The surface that this nanobody covers on its target, a C40 family peptidase from Fictibacillus phosphorivorans, combines a helix bearing tyrosine and tryptophan with strands and loops that offer hydrophobic side chains, backbone groups and positive charges.

Target sequence: MFRTNVVDKSLPRTTAAQYEGGTAVVKGKEKMGDLVFFKINGKSISFVGIYLGNEEFAATSKGVRIQSLNTKYWKDRYAGARRYLPQM

Starting nanobody: QVQLVESGGGLVQAGGSLRLSCAASGFISKDDFEHWYRQAPGKEREWVAAIIESDFIIHYADSVKGRFTISRDNAKNTVYLQMNSLKPEDTAVYYCNVIDEEDSDGGPEYWGQGTQVTVSA

This is the structural model for those sequences.
């Protein structure tokens, strides 16, 4: 999310809080810019990415890398998606 | 075929340190999803830490944050778990787990046989 003064929306600061906000997005209905959430341990929300379309998301940690929702690892750990802003 | 061999376990007093190693003896063609788990007697297996794509993503269970450090040496194809400030509740068999990223039918998942860590009061 970039500066808020145009859309004046800011994300909560933690991944767990981000998972609780915005509007729930049904699996398979993700759109570019939606937040996608994962449970690294299989039990609790611990990672978030930004959906890019075509079943891919940007993962930001030690840099930015494109990941796939179709990878077994991420598919098994997918916990949902949230939409904070209307899609353009 | 990949085999994982854990080592470095043993008996240590509370407050002590151990470094576990998980060496892969097969071919690993790219960055993997790697985890440490542990299982104490009579308890369910518990996730401890993850290291993904070398060191791109690193996560820890709350119970070990600040005390344990996961790392990878790509040249040696080995994952480490540095365990500091050990407590009796850390007593368990520790297992390493590797999930390959290839996924036409799901990637293969590998487990080591485990290494015992015992922390005395």
């Amino acid at each position: 999310m970039f500066r808020t003064n145009v859309v004046d929306k800011s994300l909560p600061r933690t991944t767990a809080a981000q998972y609780e906000g915005g509007t729930a997005v049904v699996k398979g209905k993700e759109k570019m810019g939606d937040l996608v959430f994962f449970k690294i341990n299989g039990k609790s929300i611990s990672f978030v990415g930004i959906y890019l379309g075509n079943e891919e998301f940007a993962a930001t940690s030690k840099g930015v890398r494109i990941q796939s929702l179709n990878t077994k690892y991420w598919k098994d750990r997918y916990a949902g998606a949230r939409r904070y802003l209307p899609q353009m | 075929q990949v085999q994982l061999v854990e080592s470095g376990g043993g008996l240590v007093q509370a407050g002590g340190s151990l470094r576990l190693s998980c060496a892969a003896s097969g071919f690993i063609s790219k960055d993997d999803f790697e985890h440490w788990y542990r299982q104490a007697p009579g308890k369910e297996r518990e996730w401890v830490a993850a290291i993904i794509e070398s060191d791109f993503i690193i996560h820890y269970a709350d119970s070990v944050k600040g005390r344990f450090t996961i790392s990878r040496d790509n040249a040696k194809n080995t994952v480490y778990l540095q365990m500091n400030s050990l407590k009796p509740e850390d007593t368990a068999v520790y297992y390493c787990n590797v999930i390959d990223e290839e996924d036409s039918d799901g990637g293969p998942e590998y487990w080591g046989q485990g290494t015992q860590v015992t922390v005395s009061a």

All structures and binding effects here are predictions, as none of these binders has been made or assayed. Numbering runs sequentially along each chain, not by an antibody scheme, and every mutation is in the binder.

Initially, the binder's CDR1 and CDR3 lie around target Tyr73, CDR2 extends from there across the strands to target Lys62, and framework Trp47 covers target Ile40 and Asn41. Each step is made from, and compared with, the best design so far, called the reference.

The first step puts glutamate in place of Ile52 and tyrosine in place of Phe56, and the modelled interface deteriorates sharply. Both sit in CDR2, where Ile52 rests against target Tyr73 and Phe56 lies over target Ala59, Ser61, Gly63 and Arg65. The variant has no reliable pose, so a penalty for burying glutamate is only an inference.

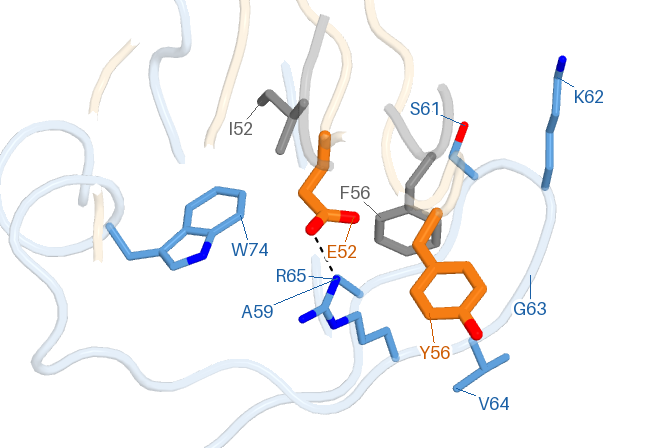
Glu52 and Tyr56 with target Ala59, Ser61 to Arg65 and Trp74; old side chains are gray, new ones orange and target residues blue. Throughout, dashed lines are the polar contacts of just the one model drawn; only those that persist from model to model count as bonds in the text.

With arginine in place of Phe33 and asparagine in place of Phe56, the design greatly underperforms in silico. Phe33, in CDR1, normally nestles against target Thr71, Tyr73 and Trp74. No convincing complex emerges, plausibly because polar side chains cannot replace the broad nonpolar faces of the rings.

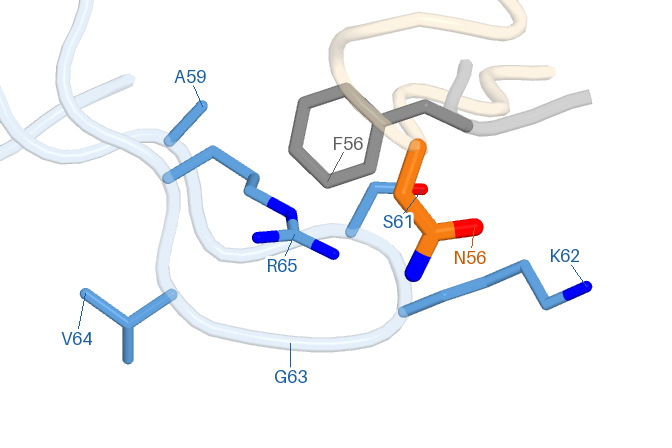
Asparagine at binder position 56, with target Ala59 and Ser61 to Arg65.

Aspartate in place of Phe33, with leucine in place of Asp103, also falls far below the reference. Asp103, in CDR3, only grazes target Lys72, so the likelier reason that no dependable pose remains is the carboxylate introduced beside the target's aromatic rings.

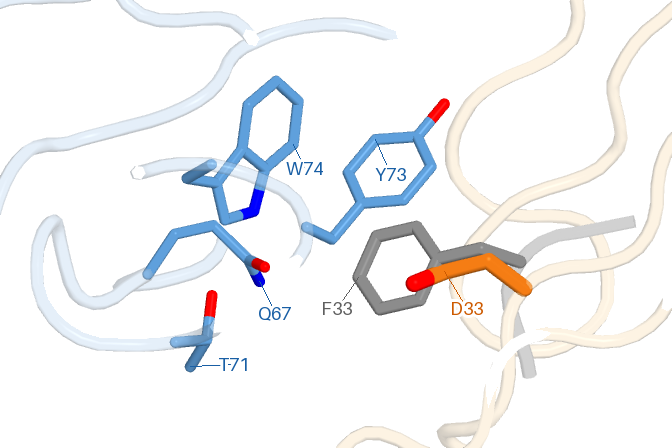
Aspartate at binder position 33, with target Gln67, Thr71, Tyr73 and Trp74.

Next come leucine in place of Asp55 and glycine in place of Phe56, and the modelled interface deteriorates severely. Leucine cannot reproduce the salt bridge from Asp55 to target Lys62, while glycine removes the ring and may loosen CDR2. The variant's placement is uncertain.

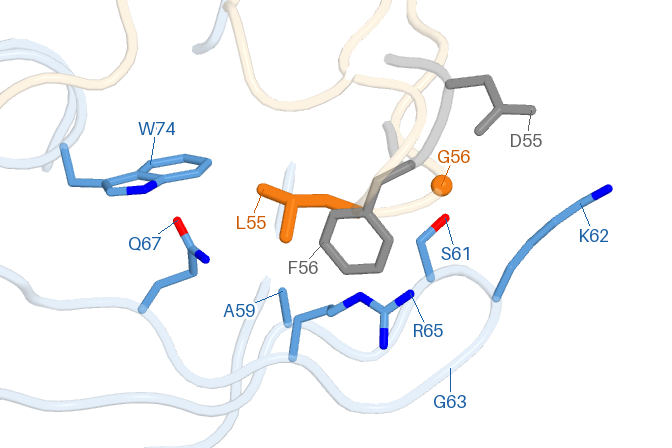
Binder Leu55 and Gly56, with target Ala59, Ser61, Lys62 and Arg65.

Serine in place of Phe33 and threonine in place of Ile52 underperform heavily in silico. Both original residues lean on target Tyr73. Smaller, polar substitutes probably leave that ring poorly covered, though no trustworthy pose is available to show it.

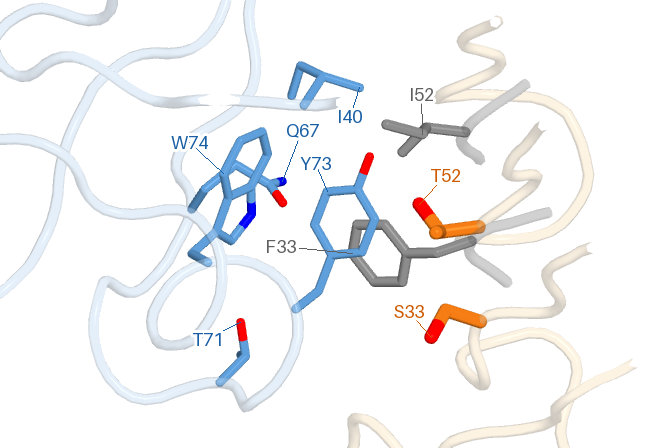
Binder Ser33 and Thr52, with target Thr71, Tyr73 and Trp74.

The sixth step puts aspartate in place of Glu53 and tyrosine in place of Phe56; the modelled interface deteriorates. The shorter acid keeps the salt bridge to target Arg65 but loses the hydrogen bond to target Gln67. Tyr56 gains hydrogen bonds to the target backbone at Ala59, Gly63 and Arg65, yet gives up the main-chain pairing with target Lys62. New hydrogen bonds evidently need not repay those lost, although either mutation could be responsible.

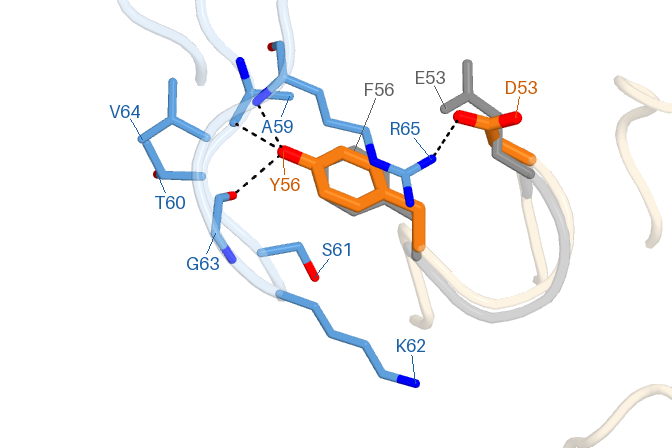
Binder Asp53 and Tyr56, with the target segment from Ala59 to Arg65.

A variant with methionine in place of Ile52 and arginine in place of Glu101 underperforms in silico by a wide margin. The original residues touch target Tyr73 and Thr71, respectively. The new contacts cannot be determined, but reversing a CDR3 charge near target Lys72 may be repulsive.

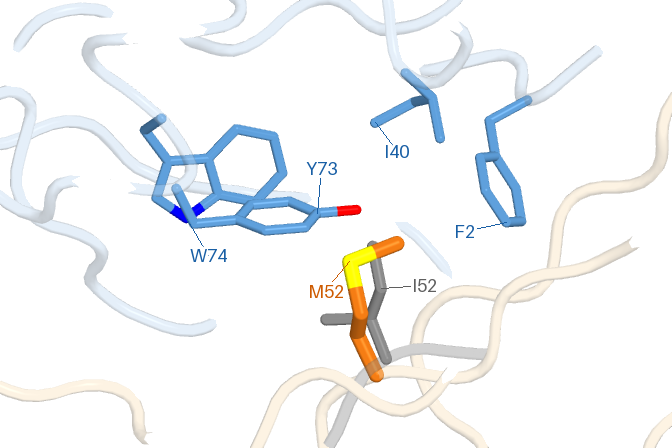
Methionine at binder position 52, with target Phe2, Ile40, Tyr73 and Trp74.

Glutamate in place of Ile52 returns, now with glutamine in place of Phe56, and again the modelled interface deteriorates greatly. Polar groups replace the hydrocarbon that meets target Tyr73 and the loop around target Ser61, which may explain why the binder finds no settled position.

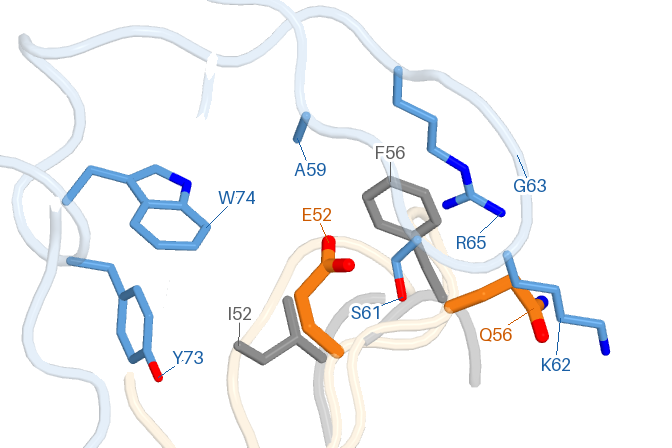
Binder Glu52 and Gln56, overlaid on the reference pose, with target Ser61, Arg65, Tyr73 and Trp74.

Tryptophan in place of Phe33 and tyrosine in place of Asp103 leave the design far behind the reference in silico. No credible pose results. Position 33 stays aromatic, but the larger indole may not fit against target Thr71, Tyr73 and Trp74.

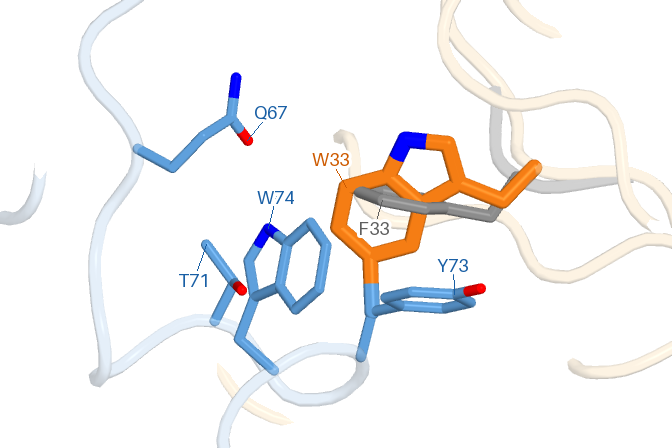
Tryptophan at binder position 33, with target Gln67, Thr71, Tyr73 and Trp74.

With histidine in place of Phe33 and glycine in place of Glu53, the design underperforms in silico. Histidine offers target Tyr73 and Trp74 a smaller, more polar ring, and glycine has no side chain to reach target Arg65 or Gln67. The pose is too doubtful to show which matters more.

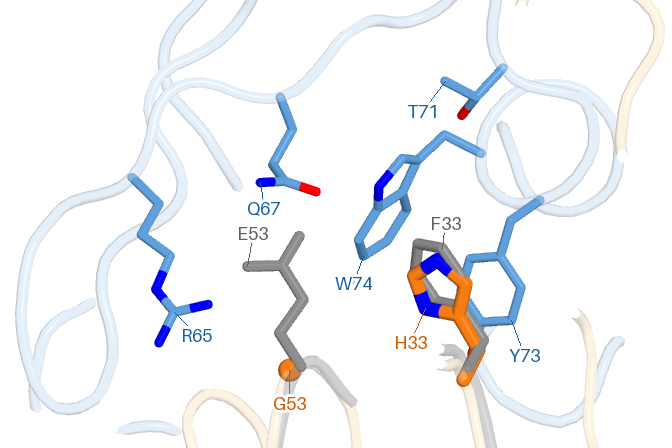
Binder His33 and Gly53, with target Arg65, Gln67, Tyr73 and Trp74.

Valine in place of His35 and tryptophan in place of Glu53 make the modelled interface deteriorate steeply. Valine cannot supply the hydrogen bond from His35 to target Tyr73, and tryptophan brings bulk without a charge to match target Arg65. The resulting arrangement is unresolved.

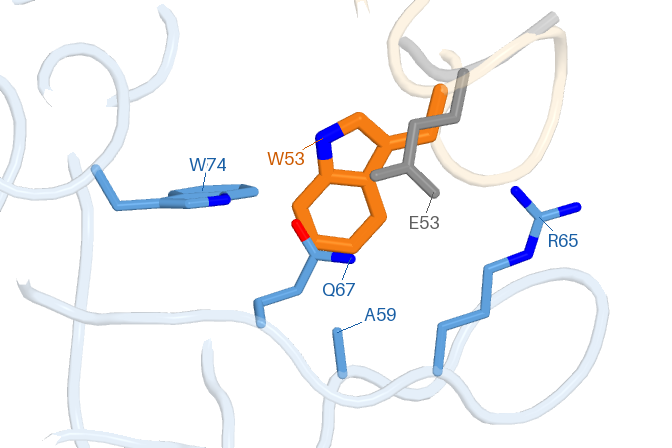
Tryptophan at binder position 53, overlaid on the reference pose, with target Ala59, Arg65, Gln67 and Trp74.

The twelfth step combines arginine in place of Ile52, alanine in place of Asp103 and aspartate in place of Gly107, and strongly underperforms in silico. The CDR3 pair only brushes target Lys72 in the reference. Without a firm pose, suspicion falls mainly on the long, charged arginine where isoleucine meets target Tyr73.

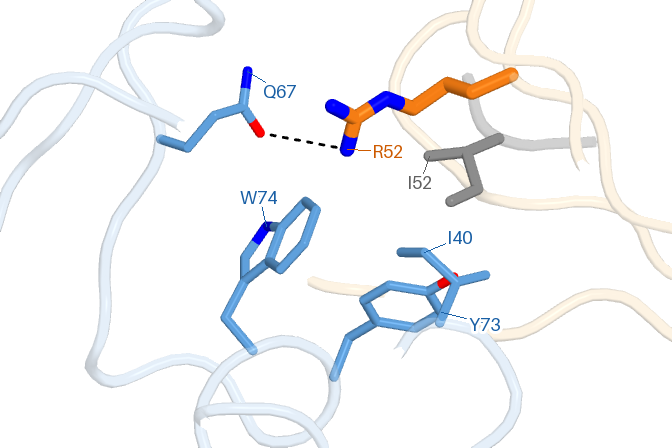
Arginine at binder position 52, with target Ile40, Gln67, Tyr73 and Trp74.

With glycine in place of Asp31, tyrosine in place of Asp103 and histidine in place of Gly107, the modelled interface improves. Position 31, in CDR1, has no lasting target contact before or after, and the other two lose their marginal contact with target Lys72, so direct contacts do not explain the gain. Binder Pro108, however, now settles against that lysine, suggesting a shift in CDR3. All three mutations carry forward in the new reference.

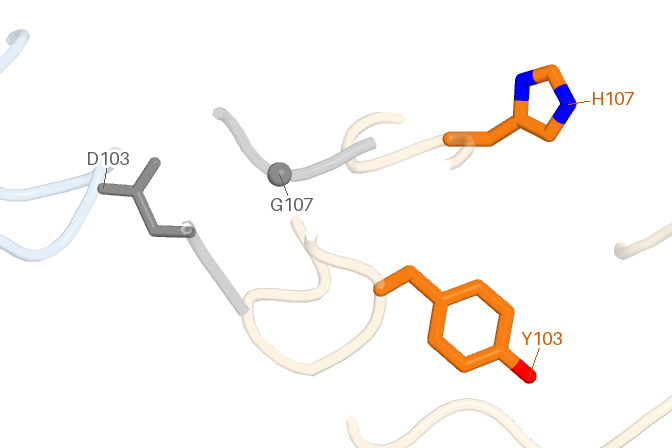
Binder Tyr103 and His107, with the previous binder overlaid on the new pose and no target residue near enough to draw.

Valine in place of Ile52, aspartate in place of Phe56 and arginine in place of Glu101 drastically underperform this reference in silico. Glu101 by now hydrogen-bonds to the target backbone at Lys72 and Tyr73. Reversing its charge, trimming the side chain against target Tyr73 and exchanging the Phe56 ring for an acid could each contribute to the lack of a clear pose.

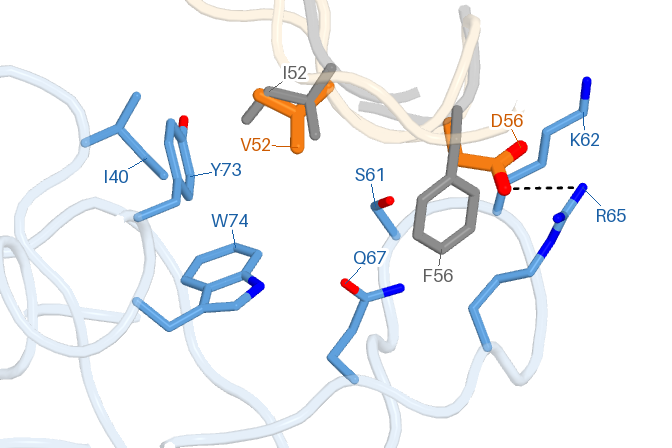
Binder Val52 and Asp56, with target Ser61, Lys62, Arg65, Tyr73 and Trp74.

Given proline in place of Glu53, leucine in place of Asp55 and glycine in place of Phe56, the modelled interface deteriorates badly. CDR2 loses the acids that pair with target Arg65 and Lys62, along with its phenyl ring, and proline may distort the turn. The binder cannot be placed reliably.

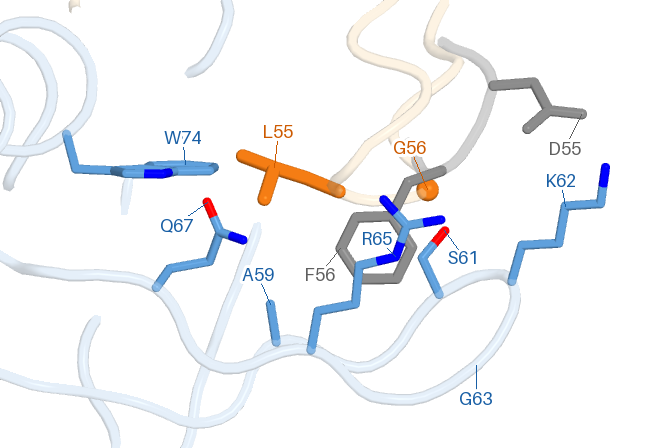
Binder Leu55 and Gly56, overlaid on the reference pose, with target Ser61, Lys62, Gly63 and Arg65.

Tyrosine in place of Phe33 and threonine in place of His35 together outperform the reference in silico. Tyr33 stays against target Tyr73 and Trp74 and adds a hydrogen bond to target Gln67, whereas Thr35 gives up histidine's hydrogen bond to target Tyr73 and scarcely reaches it. Elsewhere, binder Ile52 gains contact with target Trp74, binder Ile99 and Glu109 meet target Lys72, and binder Phe56 loses touch with target Gly63. The added hydroxyl at position 33 is an appealing explanation, but neither mutation is tested alone. Both are kept.

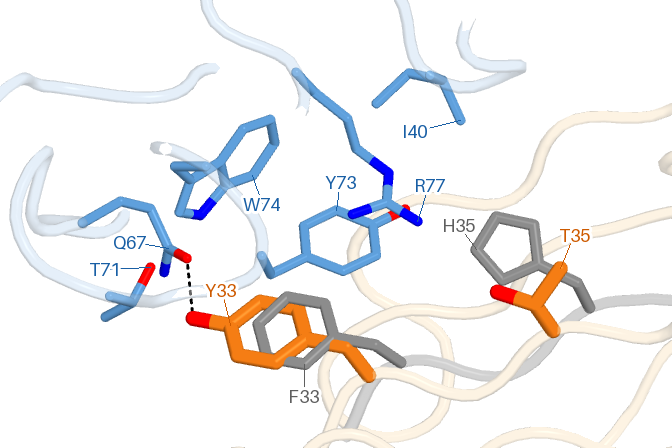
Binder Tyr33 and Thr35, with target Gln67, Thr71, Tyr73, Trp74 and Arg77.

This design, carrying Gly31, Tyr33, Thr35, Tyr103 and His107, is the best overall and far outperforms the starting nanobody in silico.

Final sequence: QVQLVESGGGLVQAGGSLRLSCAASGFISKGDYETWYRQAPGKEREWVAAIIESDFIIHYADSVKGRFTISRDNAKNTVYLQMNSLKPEDTAVYYCNVIDEEYSDGHPEYWGQGTQVTVSA

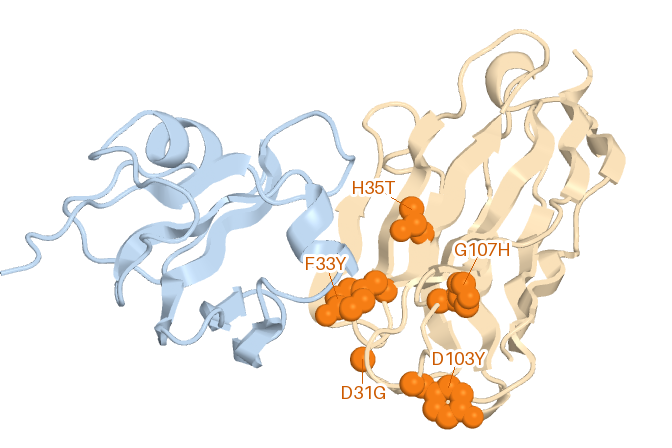
The final complex, with the target pale blue, the binder pale orange and the mutated side chains as orange spheres.

The predictions favor a binder that covers target Tyr73 and Trp74 with a six-membered aromatic ring at position 33, tyrosine in the best design, and isoleucine at 52. In CDR2 they also favor glutamate at 53, long enough to reach both Arg65 and Gln67 of the target, aspartate at 55 for target Lys62, and phenylalanine at 56 along the adjoining backbone. Binder Trp47, Ile57 and His59, never varied, extend the footprint over target Ile40, Ser46 and Phe47. In CDR3, Ile99, Glu101, Pro108 and Glu109 gather around target Lys72, with Glu109 forming a salt bridge.

The predictions disfavor designs with charged, small or oversized residues at 33, polar ones at 52, no ring at 56, arginine at 101, or no acid at 53 or 55. Because mutations always come in groups, each of these preferences is an inference, but together they point to closely fitted nonpolar side chains bordered by acids that meet the target's positive charges.